An exposed patch of hydrophobic side chains, bordered by hydroxyl groups and charges of both signs, asks a binder to cover nonpolar surface without stranding polar groups away from water. Such a patch lies on the largely helical N-terminal stretch of an M15 family metallopeptidase from Eubacteriales, whose sequence here may represent a single domain. All structures and binding effects are computed predictions, with no experimental measurement behind them.

Target sequence: MDEFTTWDILALSEYKYLPFYDEAQEKEYLRYHKLHKHCNWIEAITYVNIGLLEEFYSNITLISNPDNPLVLVNKYRQLPSEYTPCDLEPIDVQFNPQGLLLRRDARIAFEDMCSGAAKEGLHLEAISTFRSFSYQNKVYLKNKLPDMNMEDYQRERDKVSARAGHSEHQTGLAVDINDLEQTFENTPEGRWLADHAHWYGFILRYPKGRERITGYDYEPWHFRYLGKELAKAVHQSNLTYDEYYIRYLHSF

Starting design, a 66-residue minibinder: MVLSDWEAVKAFLRMYKQAKRNGDKEKADKYKSIADGMDSHPESEYYSFLEEKGLIDEVIRFAEEQ

Backbone model:
Amino acid sequence: MDEFTTWDILALSEYKYLPFYDEAQEKEYLRYHKLHKHCNWIEAITYVNIGLLEEFYSNITLISNPDNPLVLVNKYRQLPSEYTPCDLEPIDVQFNPQGLLLRRDARIAFEDMCSGAAKEGLHLEAISTFRSFSYQNKVYLKNKLPDMNMEDYQRERDKVSARAGHSEHQTGLAVDINDLEQTFENTPEGRWLADHAHWYGFILRYPKGRERITGYDYEPWHFRYLGKELAKAVHQSNLTYDEYYIRYLHSF
Amino acid sequence: MVLSDWEAVKAFLRMYKQAKRNGDKEKADKYKSIADGMDSHPESEYYSFLEEKGLIDEVIRFAEEQ
Repeated sequence: MDEFTTWDILALSEYKYLPFYDEAQEKEYLRYHKLHKHCNWIEAITYVNIGLLEEFYSNITLISNPDNPLVLVNKYRQLPSEYTPCDLEPIDVQFNPQGLLLRRDARIAFEDMCSGAAKEGLHLEAISTFRSFSYQNKVYLKNKLPDMNMEDYQRERDKVSARAGHSEHQTGLAVDINDLEQTFENTPEGRWLADHAHWYGFILRYPKGRERITGYDYEPWHFRYLGKELAKAVHQSNLTYDEYYIRYLHSF
Repeated sequence: MVLSDWEAVKAFLRMYKQAKRNGDKEKADKYKSIADGMDSHPESEYYSFLEEKGLIDEVIRFAEEQ
């Protein structure tokens, strides 16, 4: 706080025109920009509005409209424990013999994406889709032994798995495709998805190099449905959905 | 109206910007010197510092206009 100058205040004032600028956060913008000297002002404002001055899983917001297909779920925004989408549908058996569940529009779009990949001789298989709050808790804790310290477990586990309520899988809009290894990016299917998923309404949710923003290691298999128009826009922006939502979709 | 220290410094810096835009070099240079001096003071002293410089009535009027 006391480390910024009046000239920093003046510099920040040039950004009040931004639709996501929050006057209540001005001192936080100054603090973040000072602490992160490689960030420009637009980035500092974006990152503060995401919540990045605080550690992940602090200052949590309970999501009030979990059904919104544009919902942002991350380590600062929690879905209600009882939330389950009412429009979950099984993926057609020709595309998924297990009949894993996605919300209706995401299911239709995923099947279209599978068909598009098949025209190029590629096979897409959903290996994880909808997970309930309680099931996500089991997934999060799967490697926890009774004598492990919970904080130590969480420190490593948080890099690769969401705490219950903080997983996009509970929205029914997320799909893990083919493989849960980073080497998936080197397969023909992984490369095709990186280049084409946005044409079918899906984005790569946890891109490489963005771990400080998303809180997750790179996941080349995890795709989030947003619809074709928005998925193309997010892809073209080169922003994470955390950033894109804050700049363009969140009401201030 | 009563301004907080934070409100006072923001209004003062708008006065500086206006002087620059209007080409009023004498005012702009004066306000720049005052802004530099404010950085030797904690935020809790911004209002009283501007008052000491004889600017606080103008700062208040500026804040009230926008």

Binder helix 1 lies across target Ile9 and Leu10, helix 2 meets target Thr5, Thr6 and Trp7, and helix 3 reaches target Lys27. Each round mutates the template, meaning the best binder so far.

Round 1 makes p.Leu13Ile in helix 1, where the leucine rests against target Thr6, Ile9 and Leu10. Predicted affinity decreases, and leucine stays. The isoleucine keeps Thr6 and Leu10 but loses Ile9. Elsewhere, binder Trp6 gains packing against target Glu26 and binder Lys17 gains a hydrogen bond to target Ser13, without making up the difference. Branching closer to the backbone probably fits this patch less well.

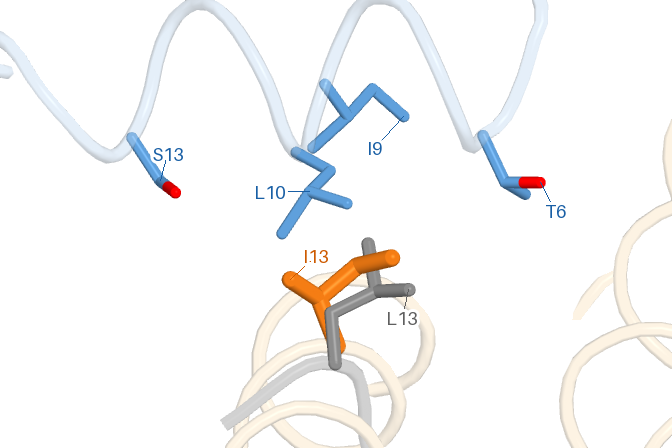
Binder p.Leu13Ile, old side chain in gray and new in orange, with target Thr6, Ile9, Leu10 and Ser13 in blue. Throughout, dashed lines are the polar contacts of just the one model drawn; a bond that most other predictions lack is treated as absent in the text.

Round 2 introduces p.Phe12Leu at a helix 1 position with no steady target contact. The mutation is predicted to destabilize the complex greatly and is dropped. The variant cannot be placed reliably on the target. Interface contacts do not explain this, though the aromatic ring may support the binder's own fold.

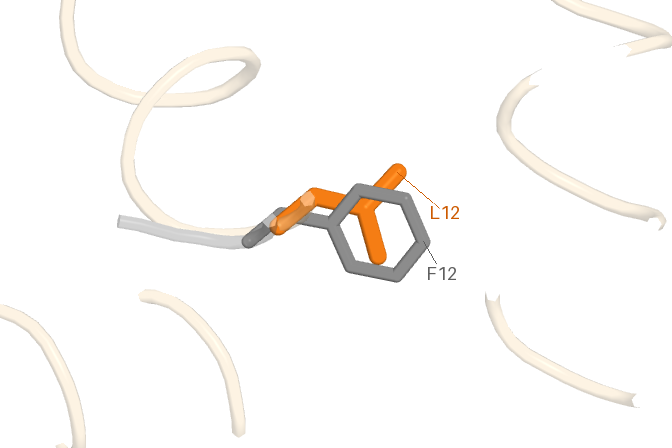
Binder p.Phe12Leu, with no target residue near enough to draw.

In round 3, p.Arg14Glu reverses a charge on helix 1, where the arginine has no lasting contact with the target. Predicted binding is stronger, and this variant becomes the template. The glutamate only grazes target Ser13, while binder Lys17 gains a hydrogen bond to that serine. The same bond appeared in round 1, so it is unlikely to be the whole explanation. A negative charge may simply sit better than a positive one in the neighborhood of target Lys16.

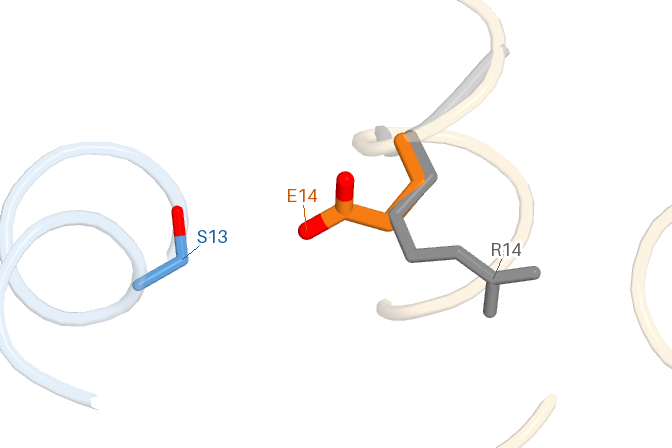
Binder p.Arg14Glu beside target Ser13.

Round 4 combines p.Tyr16Phe, p.Asp39Ser and p.Tyr46Val. Binder Tyr16, in helix 1, lies against target Trp7 and Leu10, and Tyr46, in helix 3, brushes target Thr6 and Ile9. Binder Asp39, in helix 2, sits against target Thr5 and Thr6 and hydrogen-bonds to the latter's backbone and side chain. The predicted effect is strongly negative, and none of the mutations is kept. No dependable binding geometry emerges. A serine may be too short to maintain the aspartate's hydrogen bonds, but either tyrosine replacement could also contribute.

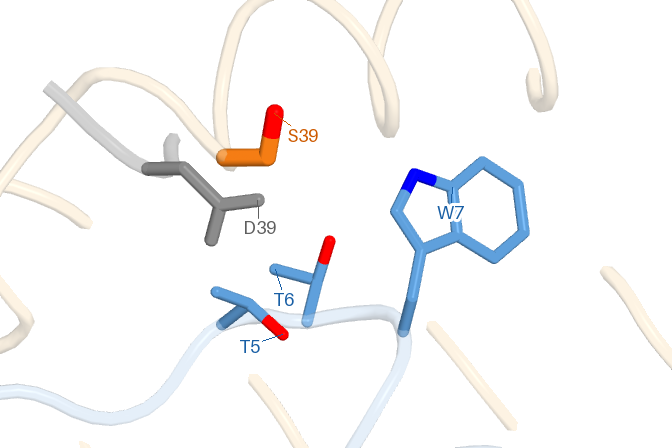
Binder p.Asp39Ser with target Thr5, Thr6 and Trp7.

Round 5 tests p.Asp36Arg in helix 2, where the aspartate touches target Trp7 and hydrogen-bonds to it. Predicted affinity decreases sharply, so the template stands. The bound arrangement is too uncertain to assign new contacts. A carboxylate can accept a hydrogen bond from the indole NH, whereas arginine is a long, positive donor, which probably makes it a poor partner here.

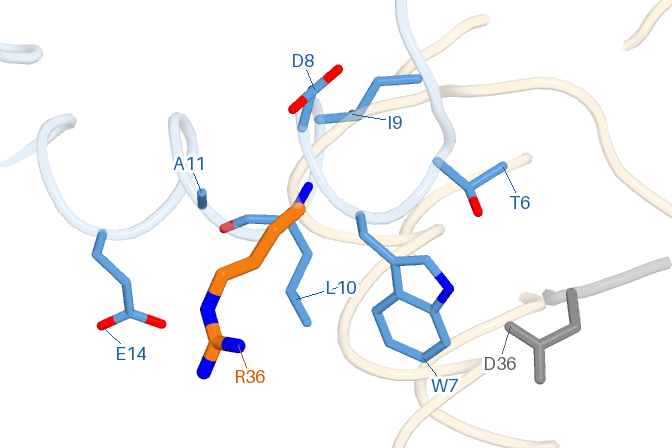
Binder p.Asp36Arg, overlaid on the template's pose, with nearby target residues including Thr6, Trp7, Asp8 and Leu10.

Round 6 brings together p.Lys17Arg, p.Asp36Lys and p.Glu43Gln. Binder Lys17, in helix 1, leans on target Leu10, hydrogen-bonds to Ser13 and forms a salt bridge with target Glu14. Binder Asp36 engages target Trp7, and binder Glu43, in helix 3, pairs with target Lys27. Predicted binding is far weaker, and the set is discarded. The variant has no well-defined placement. Another positive residue at position 36 is a plausible cause given round 5, although the mutations cannot be judged separately.

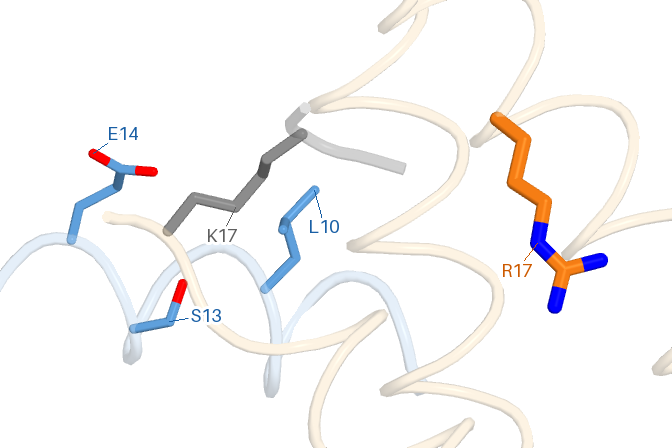
Binder p.Lys17Arg, overlaid on the template's pose, with target Leu10, Ser13 and Glu14.

Round 7 makes p.Lys17Glu alone, replacing the lysine that spans target Leu10, Ser13 and Glu14. This is predicted to destabilize the complex, and lysine is retained. The glutamate still touches Leu10, but the hydrogen bond and salt bridge disappear. The lysine's amino group therefore seems to matter, and an acid in its place may also repel target Glu14.

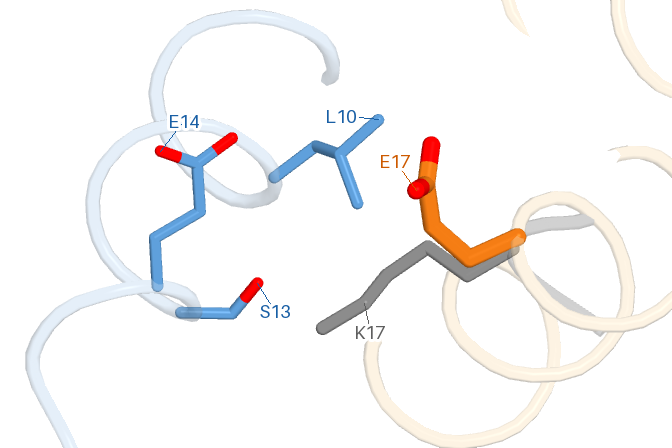
Binder p.Lys17Glu with target Leu10, Ser13 and Glu14.

Round 8 applies p.Tyr16Asn, p.Lys32Arg and p.Asp39Asn. In the template, Tyr16 covers target Trp7 and Leu10, Lys32 in helix 2 lies along Trp7, and Asp39 meets target Thr5 and Thr6. There is a large decrease in predicted affinity, and the template is unchanged. New contacts cannot be read with confidence. Losing the aromatic ring or the carboxylate could be responsible, but positions 16 and 39 change together, as in round 4, and the arginine's part is also unknown.

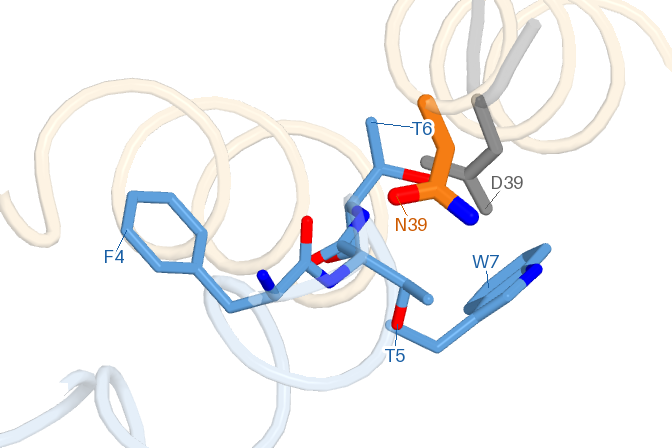
Binder p.Asp39Asn, overlaid on the template's pose, with target Phe4, Thr5, Thr6 and Trp7.

In round 9, p.Ala35Leu enlarges a helix 2 residue that touches target Trp7 and makes a backbone hydrogen bond to target Thr6. Predicted binding is much weaker, so alanine remains. The leucine preserves those contacts and adds packing against Thr6, yet binder Val9 loses touch with target Ile9, and binder Lys10 is no longer close to target Lys16. The branched side chain may wedge against the target and shift helix 1.

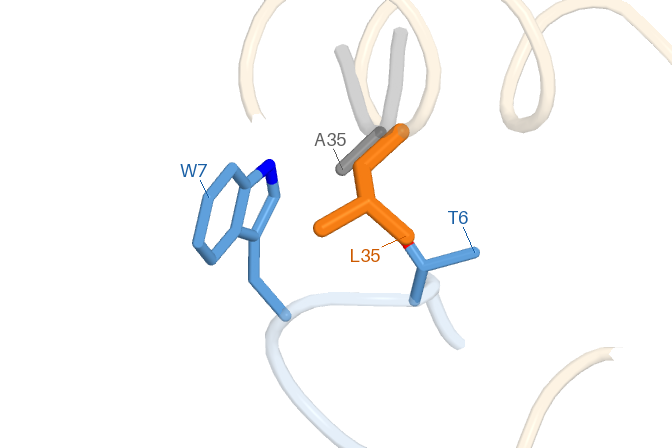
Binder p.Ala35Leu with target Thr6 and Trp7.

Round 10 makes p.Ala35Met, replacing the same alanine beside target Thr6 and Trp7. The mutation is predicted to stabilize the complex and joins p.Arg14Glu in the template. Methionine keeps the backbone hydrogen bond and nestles against target Thr6, Trp7 and Leu10. Its flexible, unbranched chain seems able to reach Leu10 through a space that leucine fits poorly. Both replacements are larger and more hydrophobic than alanine, so shape is the likely difference.

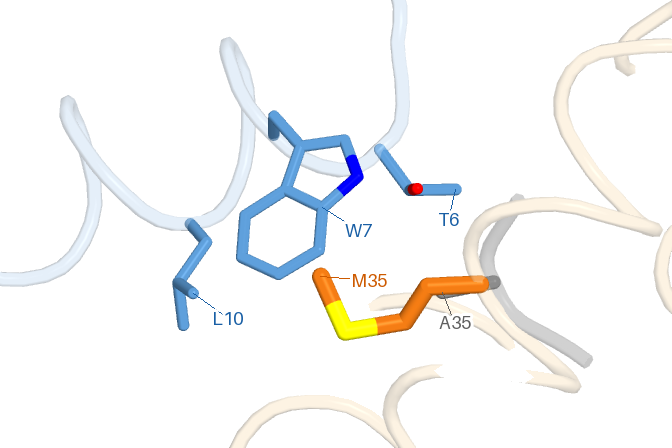
Binder p.Ala35Met with target Thr6, Trp7 and Leu10.

Round 11 introduces p.Asp36Ile, where the template's aspartate hydrogen-bonds to target Trp7. The predicted effect is large and negative, and the mutation is set aside. No trustworthy bound structure results. Although tryptophan is mostly hydrophobic, isoleucine offers its NH no partner, which probably outweighs any added nonpolar contact.

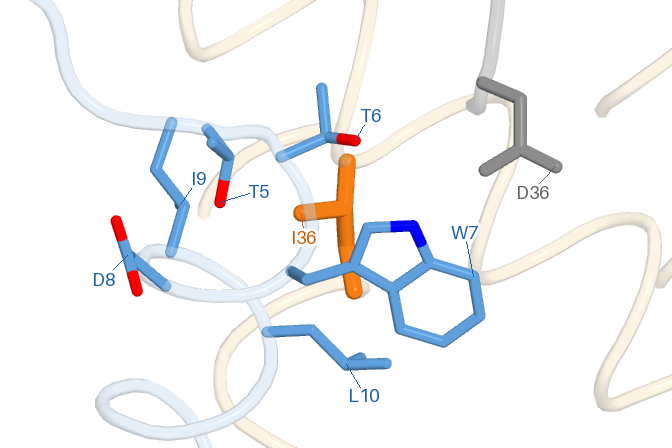
Binder p.Asp36Ile, overlaid on the template's pose, with target residues Thr5 through Leu10.

Round 12 tests p.Asp39Trp at the aspartate that adjoins target Thr5 and hydrogen-bonds to Thr6. Predicted affinity decreases steeply, and aspartate stays. The binder's position on the target becomes uncertain. Tryptophan cannot accept hydrogen bonds as a carboxylate does, and its bulk may crowd the target backbone. Either could account for the result.

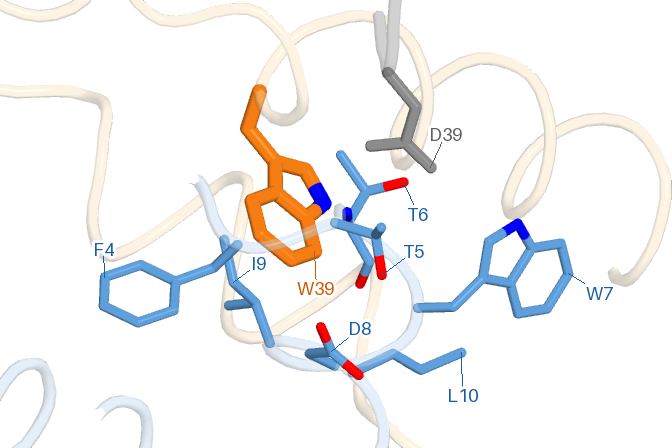
Binder p.Asp39Trp, overlaid on the template's pose, with target residues Phe4 through Leu10.

In round 13, p.Asp36Leu replaces the hydrogen-bond partner of target Trp7 with a nonpolar residue of similar shape. It is predicted to destabilize the complex severely and is not carried forward. Again there is no reliable placement. Arginine, isoleucine and leucine differ in shape and charge but all lack the carboxylate, suggesting that its loss is the common cause.

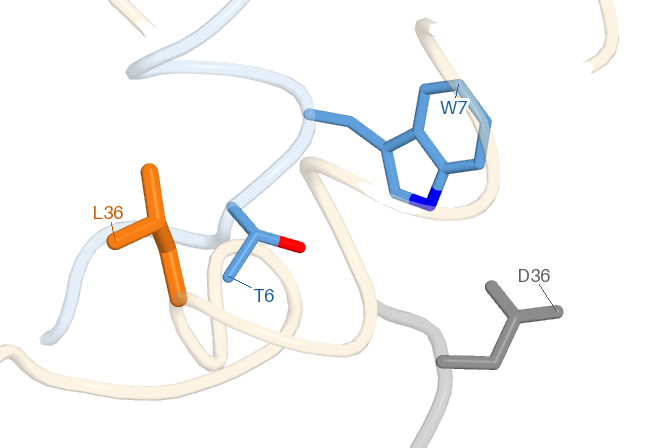
Binder p.Asp36Leu, overlaid on the template's pose, with target Thr6 and Trp7.

Round 14 combines p.Ser4Asp, p.Lys32Glu and p.Gly37Ala. Binder Lys32 rests on target Trp7, while Ser4, in a loop, and Gly37, in helix 2, make no persistent target contact. Predicted affinity increases, and all three mutations enter the template. Glu32 still lies against Trp7 and the other two gain no steady contacts, so the interface offers no clear explanation. Alanine may steady the helix, or the added negative charge may help, but no single mutation can be credited.

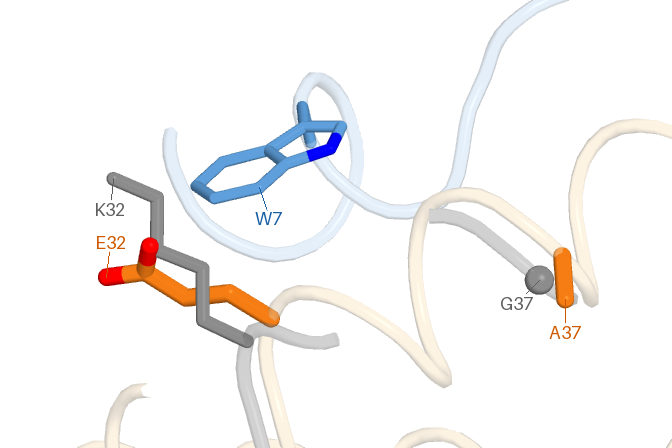
Binder p.Lys32Glu and p.Gly37Ala with target Trp7.

Round 15 makes p.Leu50Phe in helix 3, at a leucine with no regular target contact. Predicted binding is weaker, and the template keeps leucine. Phenylalanine does not engage the target either, but binder Trp6 loses its packing against target Phe4, and the salt bridge from binder Glu43 to target Lys27 is lost. The larger ring may alter how the binder's helices fit together.

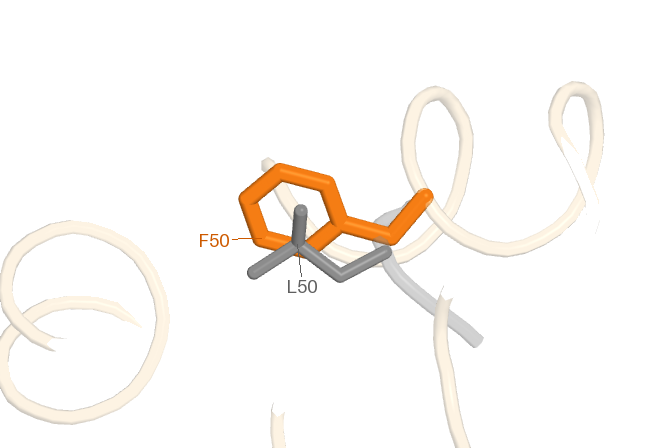
Binder p.Leu50Phe, with no target residue close enough to show.

Round 16 introduces p.Glu65Ser in helix 4, where the glutamate has no steady partner on the target. Predicted affinity is essentially unchanged, and the template is retained. The serine likewise makes no lasting contact, consistent with a position that matters little to the interface.

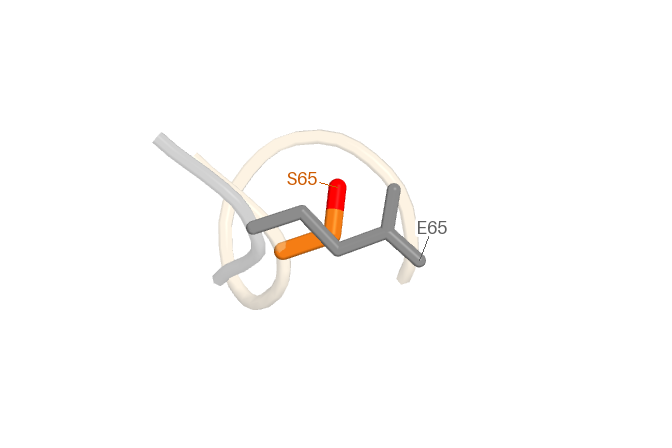
Binder p.Glu65Ser, with no target residue within drawing range.

The best design overall is the template from round 14, carrying p.Ser4Asp, p.Arg14Glu, p.Lys32Glu, p.Ala35Met and p.Gly37Ala. Its predicted binding is far stronger than that of the starting design, and its interface is modelled with confidence. In this complex, binder Glu14 forms a salt bridge with target Lys16, and binder Met38 touches target Thr6.

Final sequence: MVLDDWEAVKAFLEMYKQAKRNGDKEKADKYESIMDAMDSHPESEYYSFLEEKGLIDEVIRFAEEQ

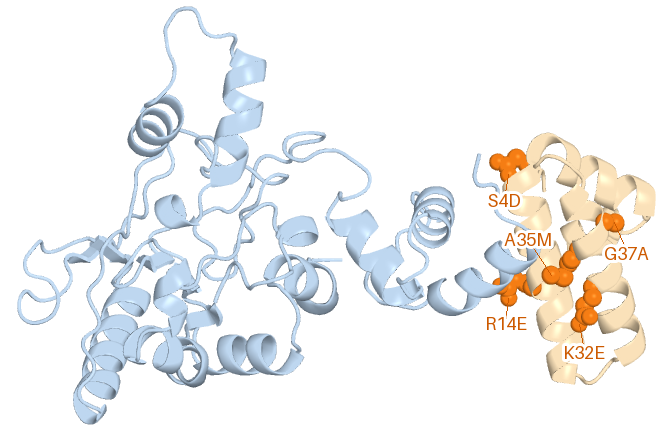
The whole final complex, with the target in pale blue, the binder in pale orange and side chains that differ from the start as orange spheres.

For this target, the predictions favor closely fitted hydrophobic side chains next to specific hydrogen-bond acceptors. On the binder, leucine is preferred to isoleucine at position 13, over target Ile9 and Leu10, and flexible methionine is preferred at 35, across target Thr6, Trp7 and Leu10. Aspartate is favored at 36 for target Trp7 and at 39 for target Thr6. Binder Trp6 covers target Phe4, Ile9, Lys27 and Leu30, and binder Tyr16 lies on target Leu10, though neither aromatic residue is tested alone.

Around that center, the predictions favor complementary charges, with binder Lys17 facing target Glu14 and binder Glu14 facing target Lys16. Binder Lys10 and Glu43 also pair with target Glu26 and Lys27, respectively, but their separate contributions are unknown. The changes to avoid are positive or hydrophobic residues at binder position 36, a bulky aromatic at 39, leucine at 35 and an acid at 17. Binder Phe12 and Leu50 are also best preserved, since the replacements tried weaken predicted binding even though neither residue steadily touches the target.